Student: What surface of the target does this nanobody cover?

Tutor: A patch of strands and neighboring loops on the bacterial ATP synthase epsilon chain, mixing hydrophobic and charged side chains. The structures, and the effect of every substitution, are computed rather than measured.

Student: The target sequence is: MANTLKLEIVTPSAVVYSEDVSLVALPGRQGDMGIYPNHVPLMTKVAAGEVEVTRDGQKEMLAVGEGFAEVTGDRVSILTDMAALEADIDEAKAEEALKAAEDRLKGESLSDEQVIAAEAAAAAALAQLKVKRRNR

The starting nanobody, numbered sequentially like the target, is: QVQLQESGGGLVQPGGSLRLSCIASGRTSSLSIMGWFRQVPGKERTFVSGILLDKDSTYYVNSVKGRFTISRDRAKNTVYLQMNSLKPEDTAVYYCAAADDDEYRTYWGQGTQVTVSS

Co-folded model of the target and the binder:
């Protein structure tokens, strides 16, 4: 009898999360945004950061990159360049990805597109590290 | 406020192609996303494809990947959906959507019918 909504979190390569949940907190442009069942329709930009999901009274954490969300009364779809459950984050790989993005930003003659891509990669890696390091 | 006008819908046979267009007008400078949704009668509106306007990053629902391509013309504030290899299950009203993140507001067009039938 739980009042739930269907949450899907999708990257270009995979559906990373697909469950009925009671609450989603997503990183919005102006701070975290909580989505409950029967929320008014909304489409919004999602910042790189942490998504917190409440399912069956338990909290789950994911890292997401930049993207957007589509919200209806019974469904939330988050479409993002990167998403990973906390348990699936490899901290060493996330550190390597961050360093690679930072090294790319040290290059000369980068196009605006190359800078934007490297900054997005850095933000996604930082989101993963933040999720993995929450309890330290 | 923002107005969205869709065009390009119609009747096609399975395997055919259509190109949808959506022109945004009005106060468009704060829009961050444009995209396409579709609705079959009696069901909820569902996401098809979206594009981030600052980075041109594109996203697709799994059922249309490889068949549909979203693109845009920055100068005309226009977003396109090229639909190839159309199937009967693609039959729906297609809505253009645009989001203004400053106000957490989504604008919708009036929809254009796409019918895939032999």
């Amino acid at each position: 009898m739980a009042n739930t909504l269907k949450l899907e979190i999708v990257t270009p390569s995979a559906v990373v999360y697909s469950e009925d949940v009671s609450l989603v907190a997503l990183p919005g442009r102006q701070g975290d945004m909580g989505i409950y069942p029967n929320h008014v329709p909304l489409m919004t930009k999602v910042a790189a950061g942490e998504v917190e999901v409440t399912r069956d009274g338990q909290k789950e954490m994911l890292a997401v990159g930049e993207g957007f969300a589509e919200v209806t009364g019974d469904r939330v779809s988050i479409l993002t360049d990167m998403a990973a459950l906390e348990a699936d984050i490899d901290e060493a790989k996330a550190e390597e990805a961050l360093k690679a993005a930072e090294d790319r930003l040290k290059g000369e003659s980068l196009s605006d597109e190359q800078v934007i891509a490297a900054e997005a990669a850095a933000a996604a890696a930082l989101a993963q590290l933040k999720v993995k390091r929450r309890n330290r | 406020q923002v107005q969205l006008q869709e065009s390009g819908g119609g009747l096609v046979q399975p395997g055919g192609s259509l190109r949808l267009s959506c022109i945004a007008s009005g106060r468009t400078s704060s829009l961050s996303i444009m995209g396409w949704f579709r609705q079959v009668p009696g069901k909820e509106r569902t996401f098809v494809s979206g594009i981030l306007l600052d980075k041109d990053s594109t996203y697709y629902v799994n059922s249309v990947k490889g068949r549909f391509t979203i693109s845009r013309d920055r100068a005309k504030n226009t977003v396109y959906l090229q639909m190839n290899s159309l199937k009967p299950e693609d039959t729906a009203v297609y809505y253009c959507a645009a989001a203004d993140d400053d106000e957490y507001r989504t604008y919708w067009g009036q929809g254009t019918q796409v019918t895939v039938s032999s």

How does predicted affinity change with glutamate in place of both Asp102 and Tyr104 in the binder's CDR3?

Tutor: It holds about steady, so the start remains the incumbent, our running best. Tyr104 gives up its packing on target Met33 and Thr44 and its hydrogen bond to Gln30's backbone. The salt bridge to target Arg29 passes from binder position 102 to Asp101, which may partly compensate.

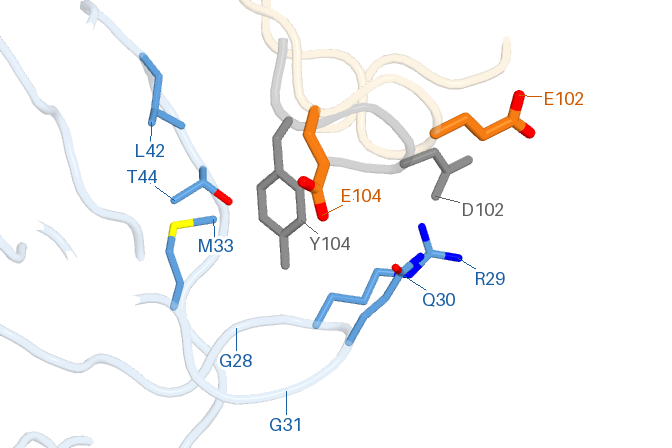
Glutamates at 102 and 104 near target Arg29, Gln30 and Met33, with old side chains gray, new ones orange and the target blue. These views use one predicted model apiece and draw its polar contacts as dashes; a bond that most other predictions lack is treated as absent in the text.

Student: Leucine in place of Tyr59, in CDR2: good idea or bad?

Tutor: Predicted binding drops, so the incumbent stays. Tyr59 rests on target Phe68 and Leu79. The smaller leucine may cover them less well in this background, but the variant's pose is too uncertain to tell.

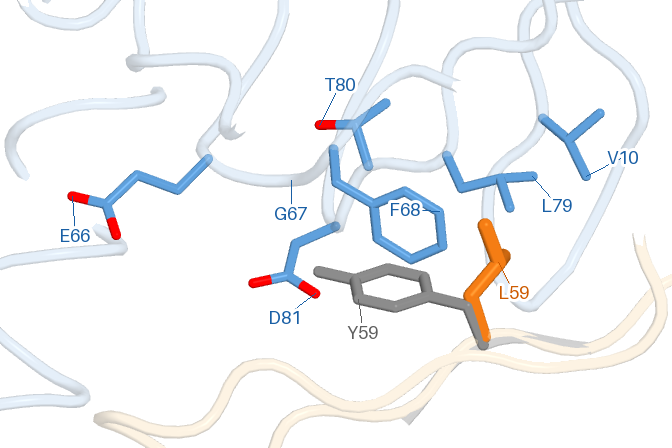
Leucine at 59, laid onto the earlier pose, near target Phe68 and Leu79.

Student: Is the variant with arginine in place of Ile51, methionine in place of Leu52 and leucine in place of Tyr59 predicted to bind better?

Tutor: Yes, far better, and it becomes the incumbent. Met52 packs against target Gly67 and Phe68, which Leu52 only grazed, while Arg51 just reaches Phe68. Leu59 keeps tyrosine's partners, and binder Lys55 switches its salt bridge from target Glu66 to Asp81. Flexible methionine may fit this hydrophobic patch well, though its share isn't isolated. Leucine at 59 evidently depends on its company.

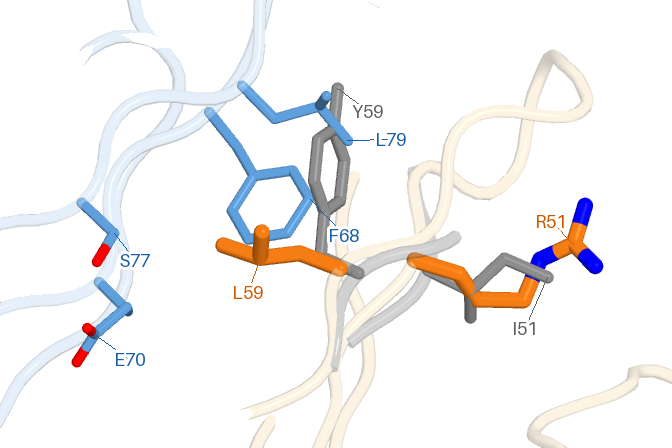
Arginine at 51 and leucine at 59 near target Phe68 and Leu79, with the old binder laid onto the new pose.

Student: Gain, loss or no change from asparagine in place of Ile33 and isoleucine in place of Thr106?

Tutor: A large predicted loss, with no reliable pose. In the incumbent, CDR1's Ile33 lies against target Met43, Thr44, Lys45 and Phe68, while CDR3's Thr106 touches Leu42 and hydrogen-bonds to Met43's backbone. A polar amide in that greasy spot could be costly, as could losing threonine's hydroxyl.

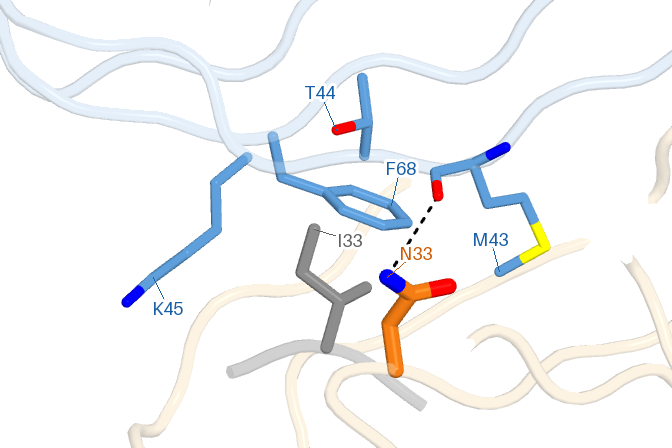
Asparagine at 33 near target Met43, Thr44, Lys45 and Phe68.

Student: What happens with tryptophan in place of Ser32, isoleucine in place of Ala97 and histidine in place of Glu103?

Tutor: Predicted affinity falls sharply, and the set is dropped. The originals only brush the target: Ser32 at Lys45, Ala97 at Met43, and Glu103 at Gln30 and Thr44. Added bulk may crowd the interface, but without a dependable pose no single culprit emerges.

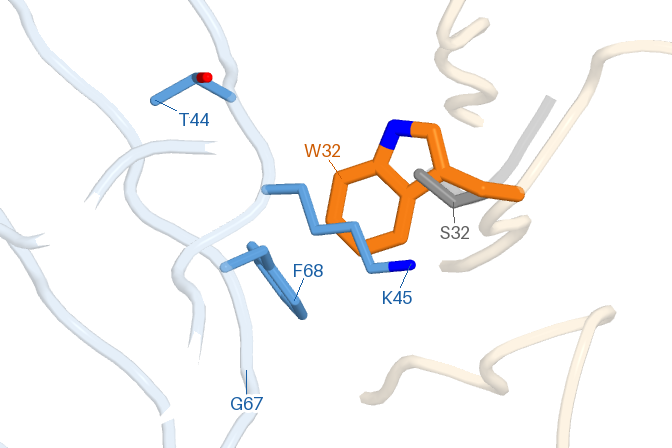
Tryptophan at 32 near target Thr44, Lys45 and Phe68.

Student: Is aspartate in place of Gly35, in CDR1, a good idea?

Tutor: No, predicted binding drops steeply and the pose becomes uncertain. Gly35 sits just against target Met43. A side chain there probably lacks room, and this one would also bring a charge against a hydrophobic residue.

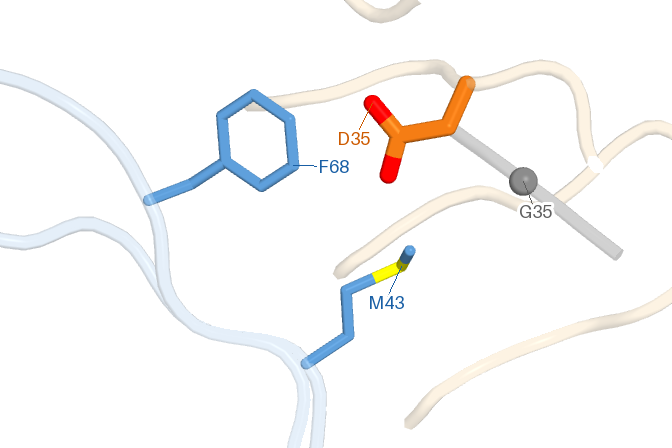
Aspartate at 35 near target Met43 and Phe68.

Student: Is asparagine in place of Asp54, in CDR2, predicted to make the better binder?

Tutor: Yes, and this variant is the new incumbent. By now Asp54 has no steady target contact, and neither does asparagine, so local contacts don't explain the gain. Elsewhere, framework Arg45 and Phe47 pick up target Pro41 and Phe68, while CDR3 loses packing on Gln30 and Leu42.

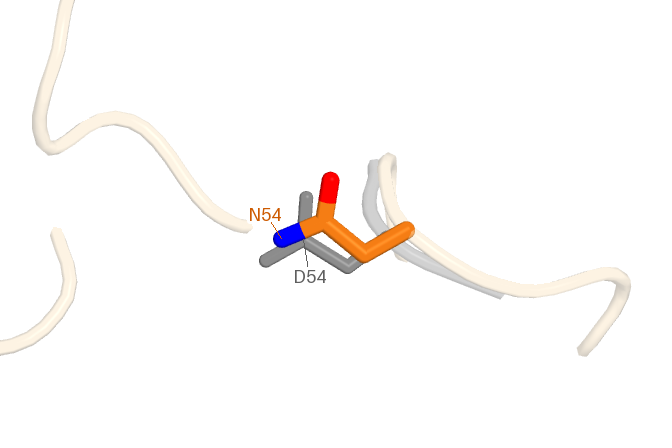
Asparagine at 54, with no target residue close enough to draw.

Student: Gain or loss from tyrosine in place of Arg51 and histidine in place of Thr58?

Tutor: A large predicted loss, so both are set aside. These CDR2 positions only skim target Phe68 and Leu79, respectively. The rings might disturb the loop's shape, but no trustworthy pose shows how.

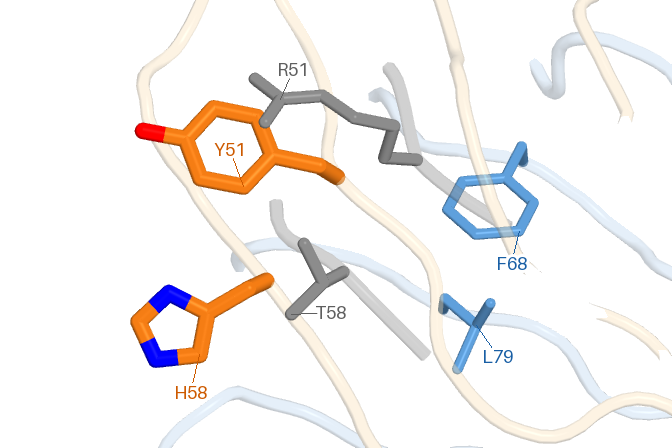
Tyrosine at 51 and histidine at 58 near target Phe68 and Leu79.

Student: How does affinity respond to leucine in place of Ala99, in CDR3?

Tutor: It is predicted to fall a long way, with no settled pose. Ala99 lightly touches target Met43 and Thr44. Leucine suits methionine chemically, so the likelier problem is space.

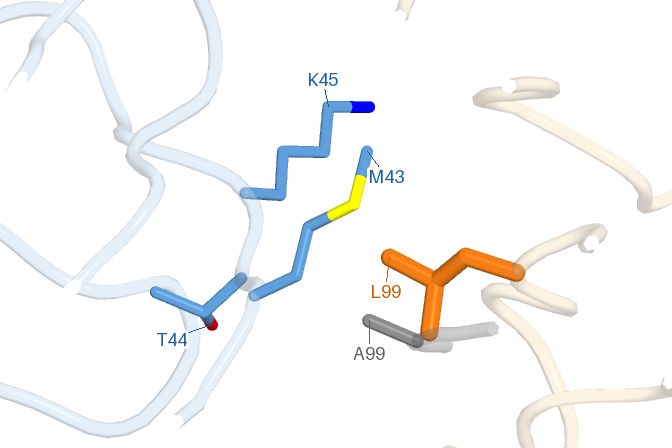
Leucine at 99 near target Met43, Thr44 and Lys45.

Student: Alanine in place of Ile33 with tryptophan in place of Tyr104: good idea or bad?

Tutor: Predicted affinity rises, and the pair is carried forward. Ala33 keeps only target Phe68 of isoleucine's partners. Tyr104 packed on target Met33 and Thr44 and hydrogen-bonded to the Gly28 and Gly31 backbones. Trp104 keeps that packing, extends it over Leu26, Pro27 and Gly28, and makes a backbone hydrogen bond to Thr44. The broader ring plausibly suits this pocket, and alanine may let CDR3 settle closer, though their effects can't be separated.

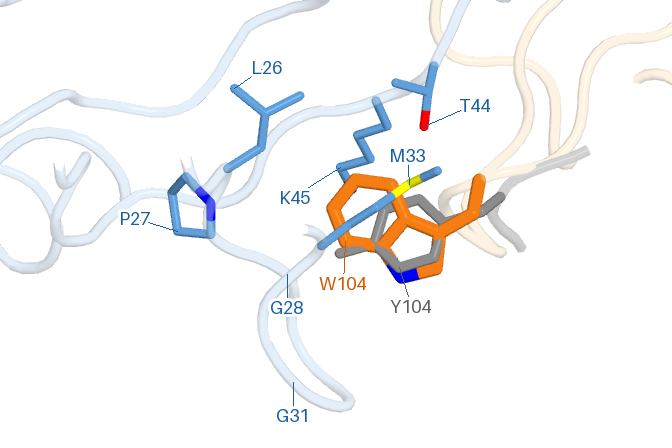
Tryptophan at 104 near target Leu26, Pro27, Gly28, Met33 and Thr44.

Student: Is the variant with asparagine in place of Gly35 and arginine in place of Leu59 predicted to be better?

Tutor: No, far worse, and its placement is unclear. Asparagine adds bulk where glycine borders target Met43. Arginine brings a charge where leucine packs on target Val10, Phe68 and Leu79. Either could be responsible.

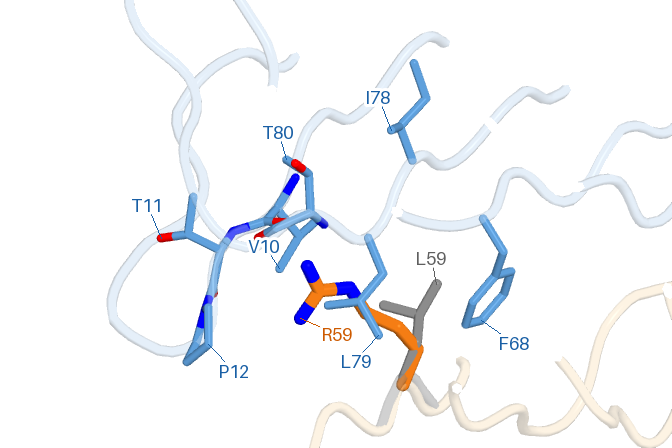
Arginine at 59, laid onto the earlier pose, near target Val10, Phe68 and Leu79.

Student: Gain or loss from lysine in place of both Ala33 and Gly50, with glutamine in place of Ala99?

Tutor: A heavy predicted loss, leaving the incumbent standing. Ala33 meets target Phe68, Gly50 grazes Met43 and Phe68, and Ala99 meets Thr44. Long polar side chains probably overfill this close-fitting center, though the pose is too doubtful to confirm it.

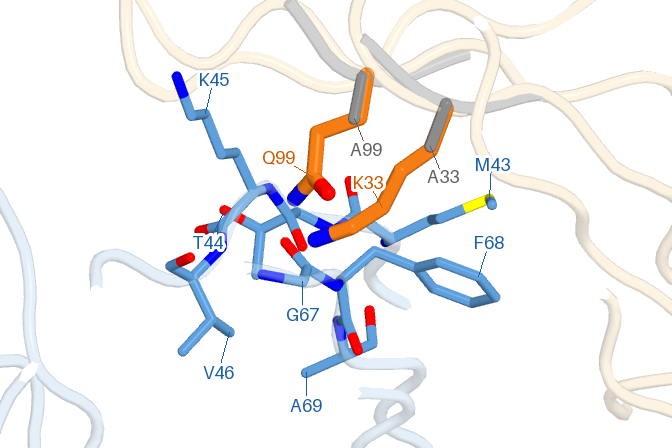
Lysine at 33 and glutamine at 99, laid onto the earlier pose, near target Met43, Thr44 and Phe68.

Student: What comes of phenylalanine in place of Met52, tyrosine in place of Glu103 and lysine in place of Arg105?

Tutor: Predicted affinity holds about steady, so none is kept. Phe52 adds target Leu79 to methionine's partners. Tyr103 reaches target Val46 and Ala47 but loses glutamate's hydrogen bond to the Arg29 backbone. Lys105, like arginine, only brushes the target. Binder Phe47 also leaves target Phe68, so gains and losses may cancel.

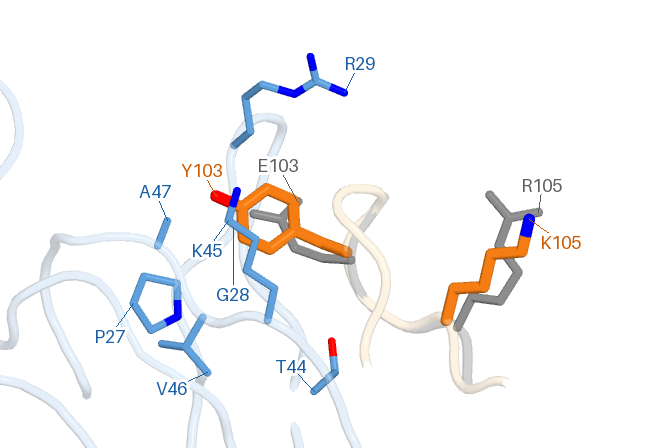
Tyrosine at 103 and lysine at 105 near target Arg29, Lys45, Val46 and Ala47.

Student: Is glutamine in place of Gly35 a good idea?

Tutor: No, predicted binding drops sharply, with no convincing pose. Glutamine is neutral yet fares like aspartate, which suggests that bulk or polarity beside target Met43 is trouble even without charge.

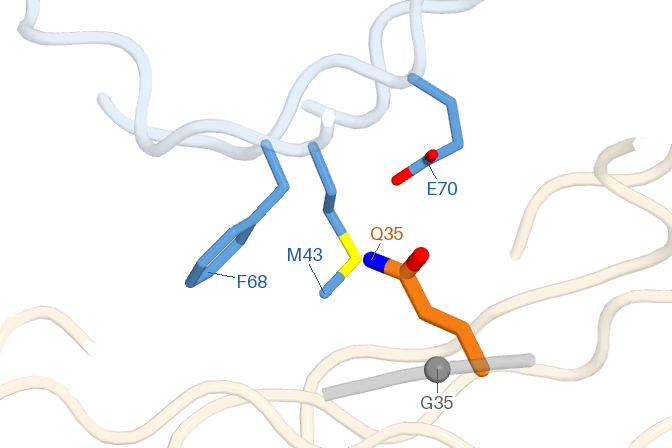
Glutamine at 35 near target Met43, Phe68 and Glu70.

Student: Is the variant with glutamine in place of Asp100 and valine in place of Trp104 predicted to bind better?

Tutor: No, comparably, so the incumbent stays. Position 100 hardly touches target Lys45 either way. Valine keeps only target Met33 of tryptophan's partners, while binder Thr106 regains Leu42. The contacts don't explain why losing so much packing costs so little, but tryptophan appears dispensable here.

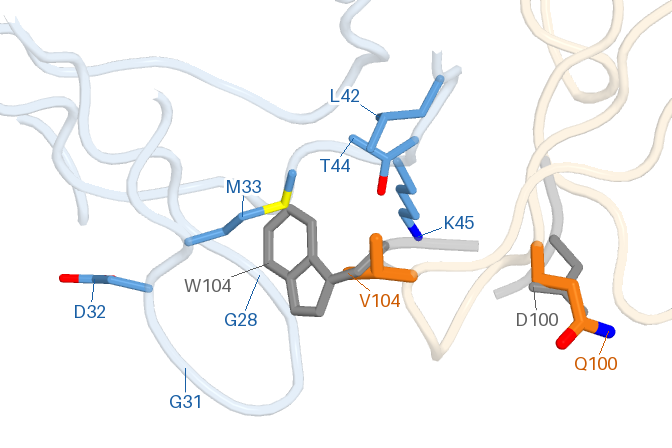
Glutamine at 100 and valine at 104 near target Met33, Thr44 and Lys45.

Student: Which design comes out best overall?

Tutor: The one carrying Ala33, Arg51, Met52, Asn54, Leu59 and Trp104. It has a confidently modelled interface and is predicted to bind far better than the start.

Its sequence is: QVQLQESGGGLVQPGGSLRLSCIASGRTSSLSAMGWFRQVPGKERTFVSGRMLNKDSTLYVNSVKGRFTISRDRAKNTVYLQMNSLKPEDTAVYYCAAADDDEWRTYWGQGTQVTVSS

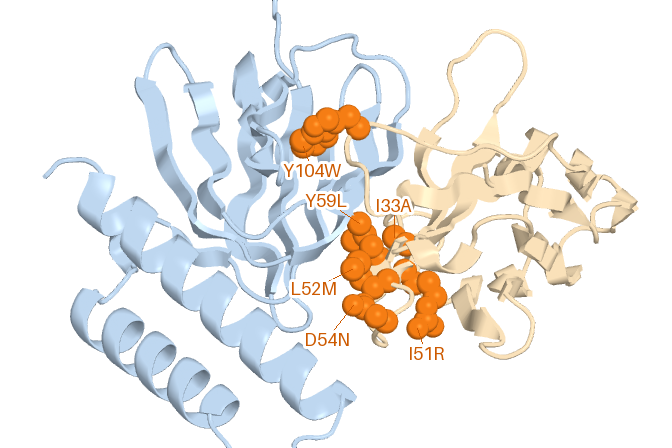
The final complex, target pale blue and binder pale orange, with side chains that differ from the start as orange spheres.

Student: So what does this target want from a binder?

Tutor: The predictions favor hydrophobic cover over target Phe68 and Leu79, supplied by Met52 and Leu59, alongside Arg51, with Phe47 and Ala33 also meeting Phe68. Around target Met43 and Thr44, they favor glycine at binder position 35, alanine at 99 and probably small residues at 50 and 97, with Phe37 and Thr106 contacting Met43.

At the rim, the best design pairs Lys55 with target Asp81 and Asp101 with target Lys45, and leaves position 54 neutral. Trp104 fills the pocket by target Leu26 and Met33, although that position tolerates much smaller residues in some combinations. Above all, the predictions argue against bulky or charged additions at the close-fitting center, and against dismissing a substitution after seeing it in only one background.